# Fitting a minibinder to an Actinomycetota toxin

The surface covered by this 76-residue minibinder spans strands, loops and helical segments of a toxin from Actinomycetota. It offers hydrophobic side chains, acidic groups and exposed backbone.

Target sequence, possibly one domain of the toxin: MEIHSSAGRQGVSTAEMLHAFDHSVLGDDLGEVPDRWLVIGPDWAANLLEIIVLITSTGEQMIIHAMRLRATHRILLDS

Starting binder: MSVSLEEAKRYIREYMVGKESPEAKFYLSMDTLEEHKNVARMILKALKEMGESGEVSKRMAKYQILMKQLRRALAQ

All structures and effects described here are computed predictions, not measurements. Each round tests one or more swaps against the incumbent, the best design so far. Residues belong to the binder unless assigned to the target.

## The fifth helix and its preceding loop

Round 1 combines p.Arg59Ile and p.Lys68Phe, and predicted affinity decreases sharply. In the incumbent, Arg59 in the loop pairs its backbone with target Gly27 and hydrogen-bonds to the backbone of target Leu76 and Leu77. Lys68, on helix 5, lies against target Trp37 and forms salt bridges with target Asp29 and Asp35. Hydrophobic side chains cannot replace these polar ones, so either swap could explain why the variant has no reliable placement.

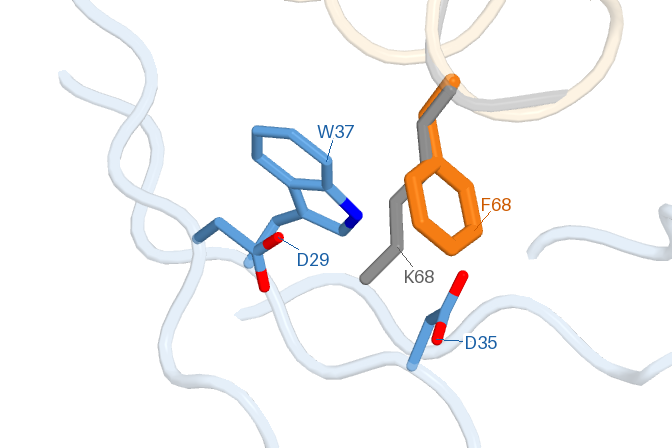
The p.Lys68Phe variant is laid onto the earlier pose near target Asp29, Asp35 and Trp37, with the old side chain gray, the new one orange and target residues blue. These views use one predicted model apiece and draw its polar contacts as dashes; the text follows the consensus of the predictions, so the two can differ.

Round 2 tests p.Ala61Leu, which is predicted to destabilize the complex greatly. Ala61, on helix 5, rests against target Val39 while its backbone hydrogen-bonds to target Ser24. The variant's position is uncertain, but leucine is probably too bulky for this close approach.

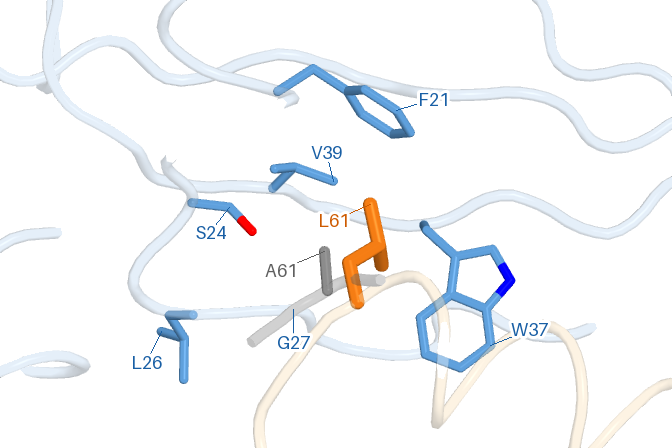
The p.Ala61Leu swap appears among target Phe21, Ser24, Trp37 and Val39.

In round 3, p.Lys62Trp makes the modelled interaction much weaker. Lys62 lies along target Phe21 and Asp22, forming a salt bridge with the latter. Tryptophan removes the charge and adds bulk, either of which may explain why no dependable arrangement emerges.

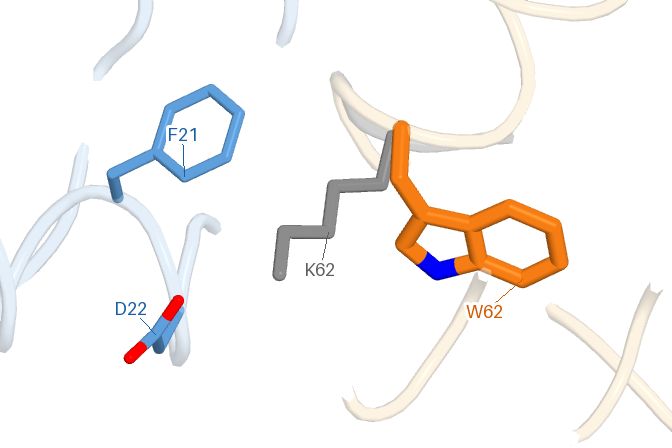
The p.Lys62Trp swap is shown beside target Phe21 and Asp22.

Round 4 pairs p.Ala61Leu with p.Lys68Pro and is expected to reduce affinity severely. The binder again lacks a clear placement. Proline cannot keep the salt bridges of Lys68 and may distort the helix, but leucine alone already causes a large predicted loss.

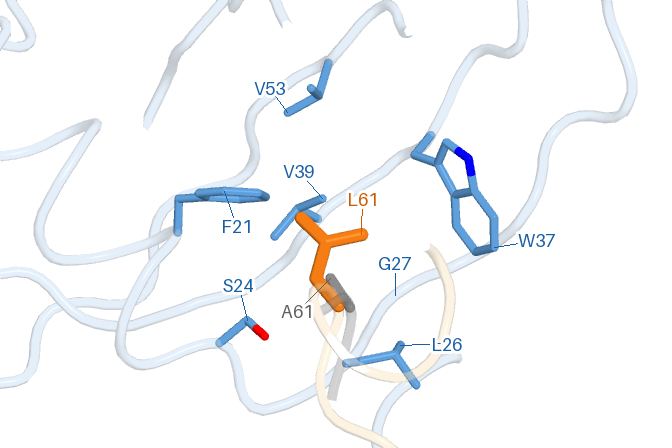
The p.Ala61Leu swap is overlaid on the earlier pose near target Ser24, Val39 and Val53.

## Flanking contacts and the central loop

Round 5 introduces p.Val17Pro, and predicted affinity increases. Both residues only graze target Asp22 from a loop, so contacts do not explain the gain. Proline may restrict the loop to a useful shape. The variant becomes the incumbent.

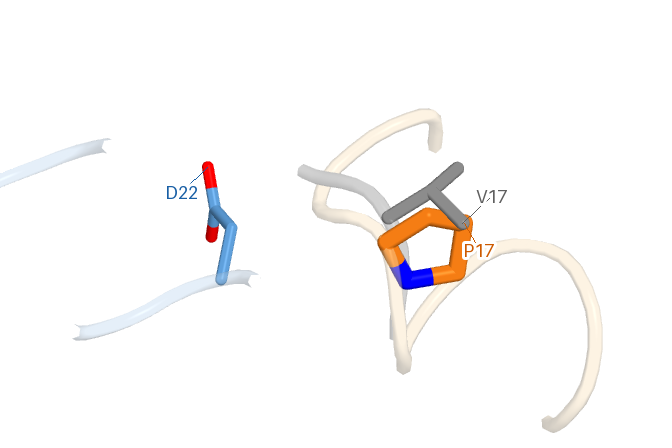
The p.Val17Pro swap is shown near target Asp22.

In round 6, p.Met30Arg and p.Lys62Arg are predicted to destabilize the complex markedly. Met30, on helix 3, touches target Thr58. Arg30 instead forms a salt bridge with target Asp35, bonds to the backbone of target Thr56 and Ser57, and meets target Gly59. Arg62 keeps the salt bridge with target Asp22 but no longer packs against it, while Arg59 loses its bond to target Leu76. These losses may outweigh the additions, though neither swap is isolated.

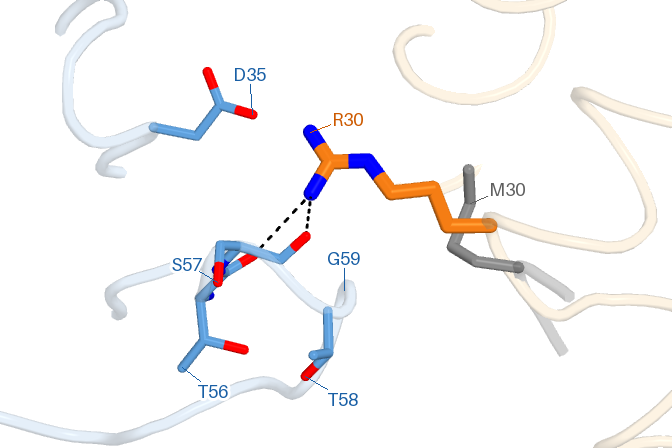
The p.Met30Arg swap appears with target Asp35 and Thr56 through Gly59.

Round 7 brings p.Arg59Phe and p.Ala61Ser, and the modelled interaction gets far weaker. No trustworthy pose remains. Phenylalanine cannot donate arginine's side-chain hydrogen bonds, and serine would put a hydroxyl beside the nonpolar target Val39. Either could be responsible.

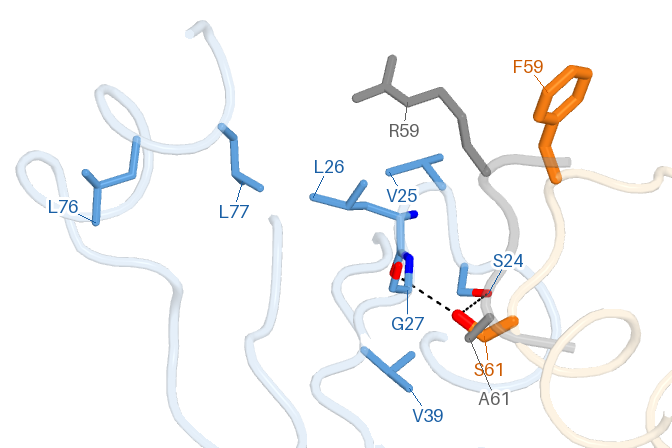
The p.Arg59Phe and p.Ala61Ser swaps appear with target Ser24, Gly27, Val39, Leu76 and Leu77.

With p.Met16Lys and p.Met30Tyr in round 8, predicted affinity decreases. Lys16, on helix 1, turns a glancing contact with target Asp22 into a salt bridge, and Tyr30 spreads across target Ser57, Thr58 and Gly59. Other contacts appear, including a hydrogen bond from Tyr15 to target Gln61. Yet Arg59 again loses its bond to target Leu76, suggesting that gains at the edge may come at a cost to the loop's seating.

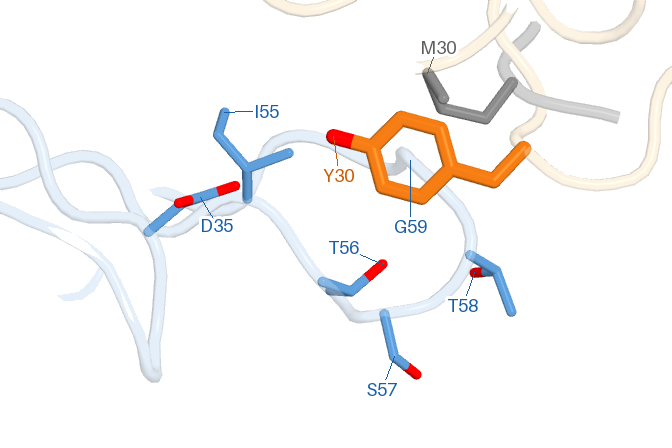
The p.Met30Tyr swap is shown near target Ser57, Thr58 and Gly59, with the old binder laid onto the new pose.

Round 9 combines p.Met30Lys and p.Met60Ser, which are expected to enhance affinity. Lys30 extends methionine's contact with target Thr58 to target Ser57 and Gly59, and hydrogen-bonds to that serine's backbone. Ser60, like the methionine before it, only skims the target around Ser24 to Gly27. The new bond or the smaller loop residue may help, and both swaps are carried forward.

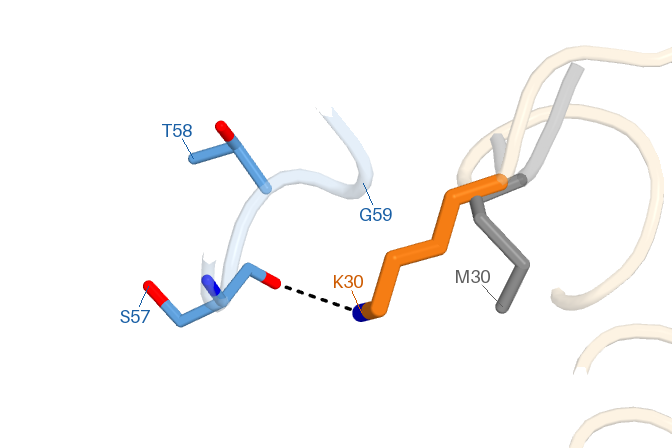
The p.Met30Lys swap is shown beside target Ser57, Thr58 and Gly59.

## Beside target Gly27 and Trp37

In round 10, p.Tyr11Phe and p.Gln64Arg are predicted to stabilize the complex. Position 11, on helix 1, has no persistent target contact in either form. Arg64, on helix 5, bonds to the backbone of target Gly27 and rests on target Trp37, just as glutamine does. Positive charge may suit this acidic neighborhood, but the contacts do not reveal which swap helps. Both enter the incumbent.

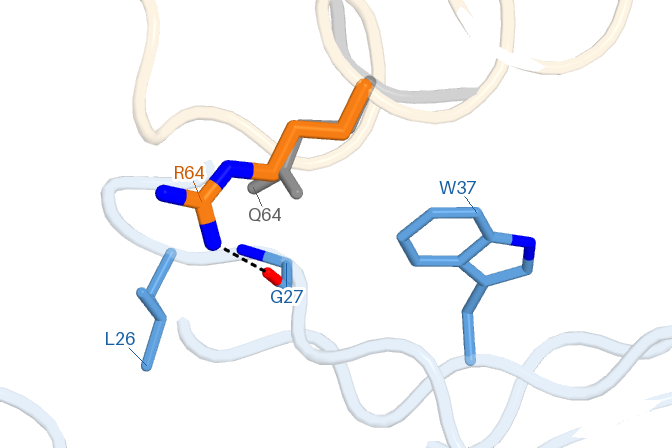
The p.Gln64Arg swap appears with target Leu26, Gly27 and Trp37.

Round 11 tests p.Arg64Ile, and predicted affinity decreases steeply. The binder cannot be placed with confidence. Isoleucine's branched hydrocarbon side chain has no donor for target Gly27, which suggests that this hydrogen bond matters.

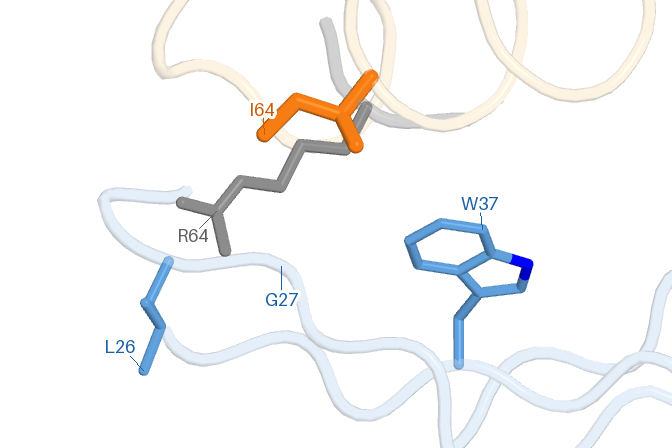
The p.Arg64Ile swap is shown beside target Leu26, Gly27 and Trp37.

## The rim of the interface

Round 12 pairs p.Pro17Ser with p.Pro22Glu, leaving predicted affinity about the same. Ser17 brushes target Asp22 as proline does, and position 22, on helix 2, makes no lasting contact either way. Serine's acceptability here weakens the idea that rigidity explains round 5. The incumbent stays.

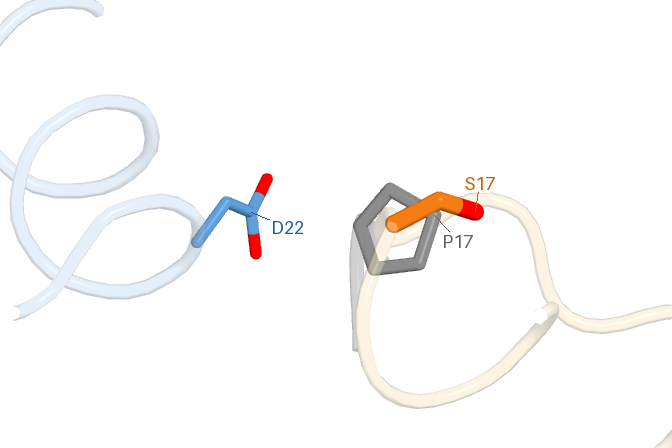
The p.Pro17Ser swap is shown near target Asp22.

In round 13, p.Lys30Phe and p.Asn38Glu leave the modelled interaction essentially as strong as before. Phe30 trades the bond to target Ser57 for packing against target Ile55, while position 38, on helix 4, remains without a steady partner. Lys68 and Arg72 lose salt bridges that the incumbent makes with target Glu32. New packing may offset these polar losses, but neither swap is kept.

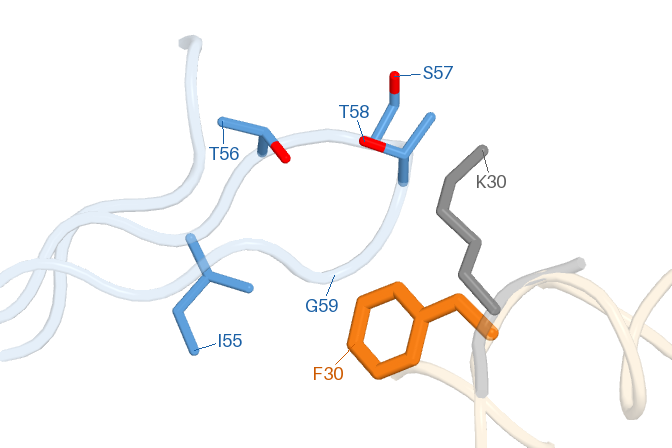
The p.Lys30Phe swap appears alongside target Ile55 through Gly59.

## Along target Ser24 to Gly27

Round 14 introduces p.Ser60Val, which is expected to reduce affinity substantially. Valine presses against target Ser24 and Val25, which serine only skims. Its branched side chain may disturb the backbone hydrogen bonds made on either side by Arg59 and Ala61. Size alone is an unlikely cause, since earlier incumbents accommodate methionine.

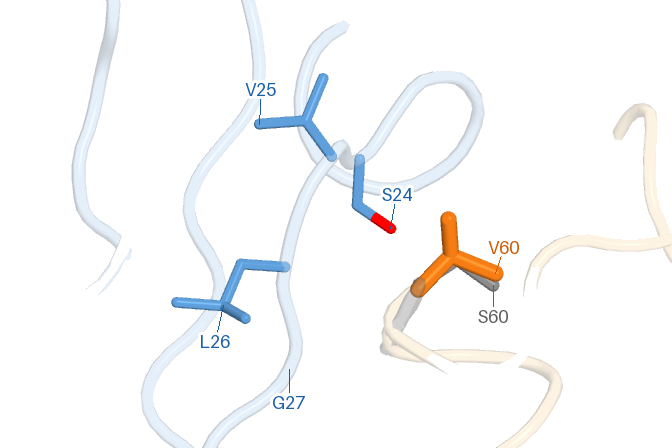
The p.Ser60Val swap is shown along target Ser24 through Gly27.

With p.Ser60His and p.Arg64Ile in round 15, the modelled interaction gets much weaker. The pose is unresolved. Ile64, which lacks a side-chain donor for target Gly27, has a similar effect alone, so histidine's contribution cannot be judged.

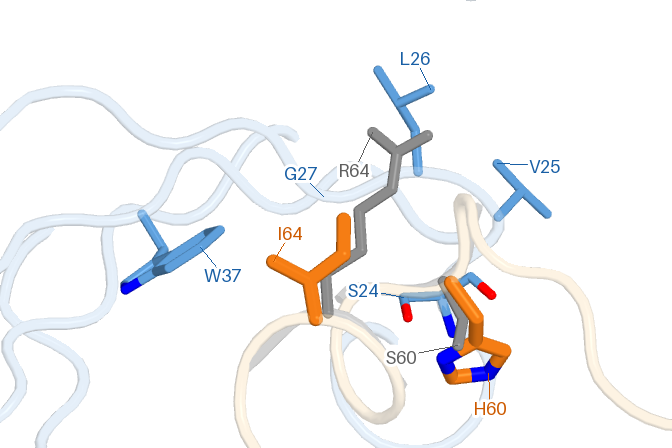
The p.Ser60His and p.Arg64Ile swaps appear with target Ser24 through Gly27 and Trp37.

Round 16 tests p.Arg64Lys, and predicted affinity holds roughly steady. Lysine preserves both the bond to target Gly27 and the contact with target Trp37, suggesting that a long, flexible donor suffices. The incumbent retains arginine.

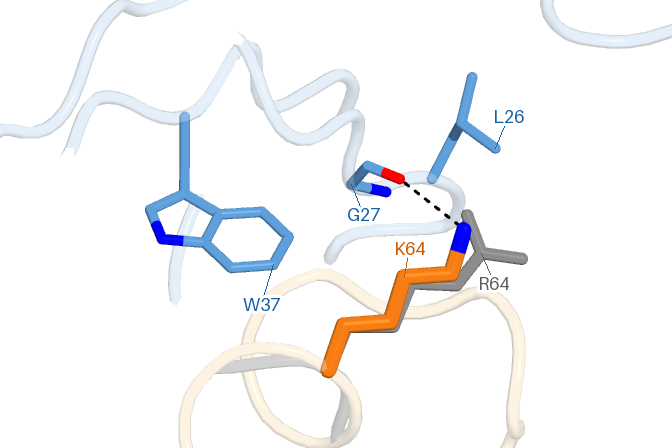
The p.Arg64Lys swap is shown beside target Leu26, Gly27 and Trp37.

In round 17, p.Ala61Gly and p.Arg64Asp are predicted to destabilize the complex severely. No reliable arrangement emerges. Glycine removes the methyl group facing target Val39 and may loosen the helix. Aspartate removes a donor and brings negative charge toward an acidic surface. Their effects cannot be separated.

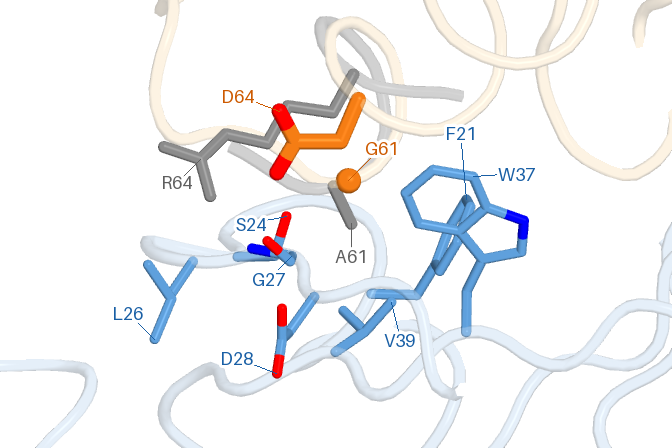
The p.Ala61Gly and p.Arg64Asp swaps appear with target Ser24, Gly27, Asp28, Trp37 and Val39.

## The whole interface

The best design is the incumbent from round 10, carrying p.Tyr11Phe, p.Val17Pro, p.Met30Lys, p.Met60Ser and p.Gln64Arg. Its predicted affinity is far higher than that of the starting binder, and its interface is modelled with confidence.

Final binder: MSVSLEEAKRFIREYMPGKESPEAKFYLSKDTLEEHKNVARMILKALKEMGESGEVSKRSAKYRILMKQLRRALAQ

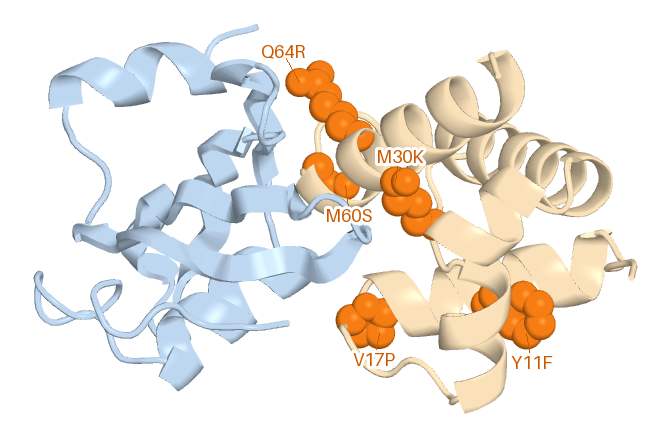
The final complex shows the target in pale blue and the binder in pale orange, with side chains that differ from the start as orange spheres.

The predictions favor a binder that holds the target's exposed backbone and meets its acidic groups with positive charge. Arg59 bonds to target Gly27, Leu76, Leu77 and Ser79. Position 61 suits a small alanine, and position 64 a long donor such as arginine or lysine. Ile65, never varied, covers the hydrophobic target Phe21, Trp37 and Ile55. Around it, Lys62 pairs with target Asp22, Lys68 with target Asp29, Glu32 and Asp35, and the untested Arg72 with the last two.

Position 30 appears more permissive, accepting lysine or phenylalanine in the combinations tried. The predictions argue against valine at 60, bulk at 61, tryptophan at 62 and isoleucine at 64. Less directly, they also disfavor nonpolar replacements at 59 or 68, and extra rim contacts that come with the loss of an Arg59 hydrogen bond.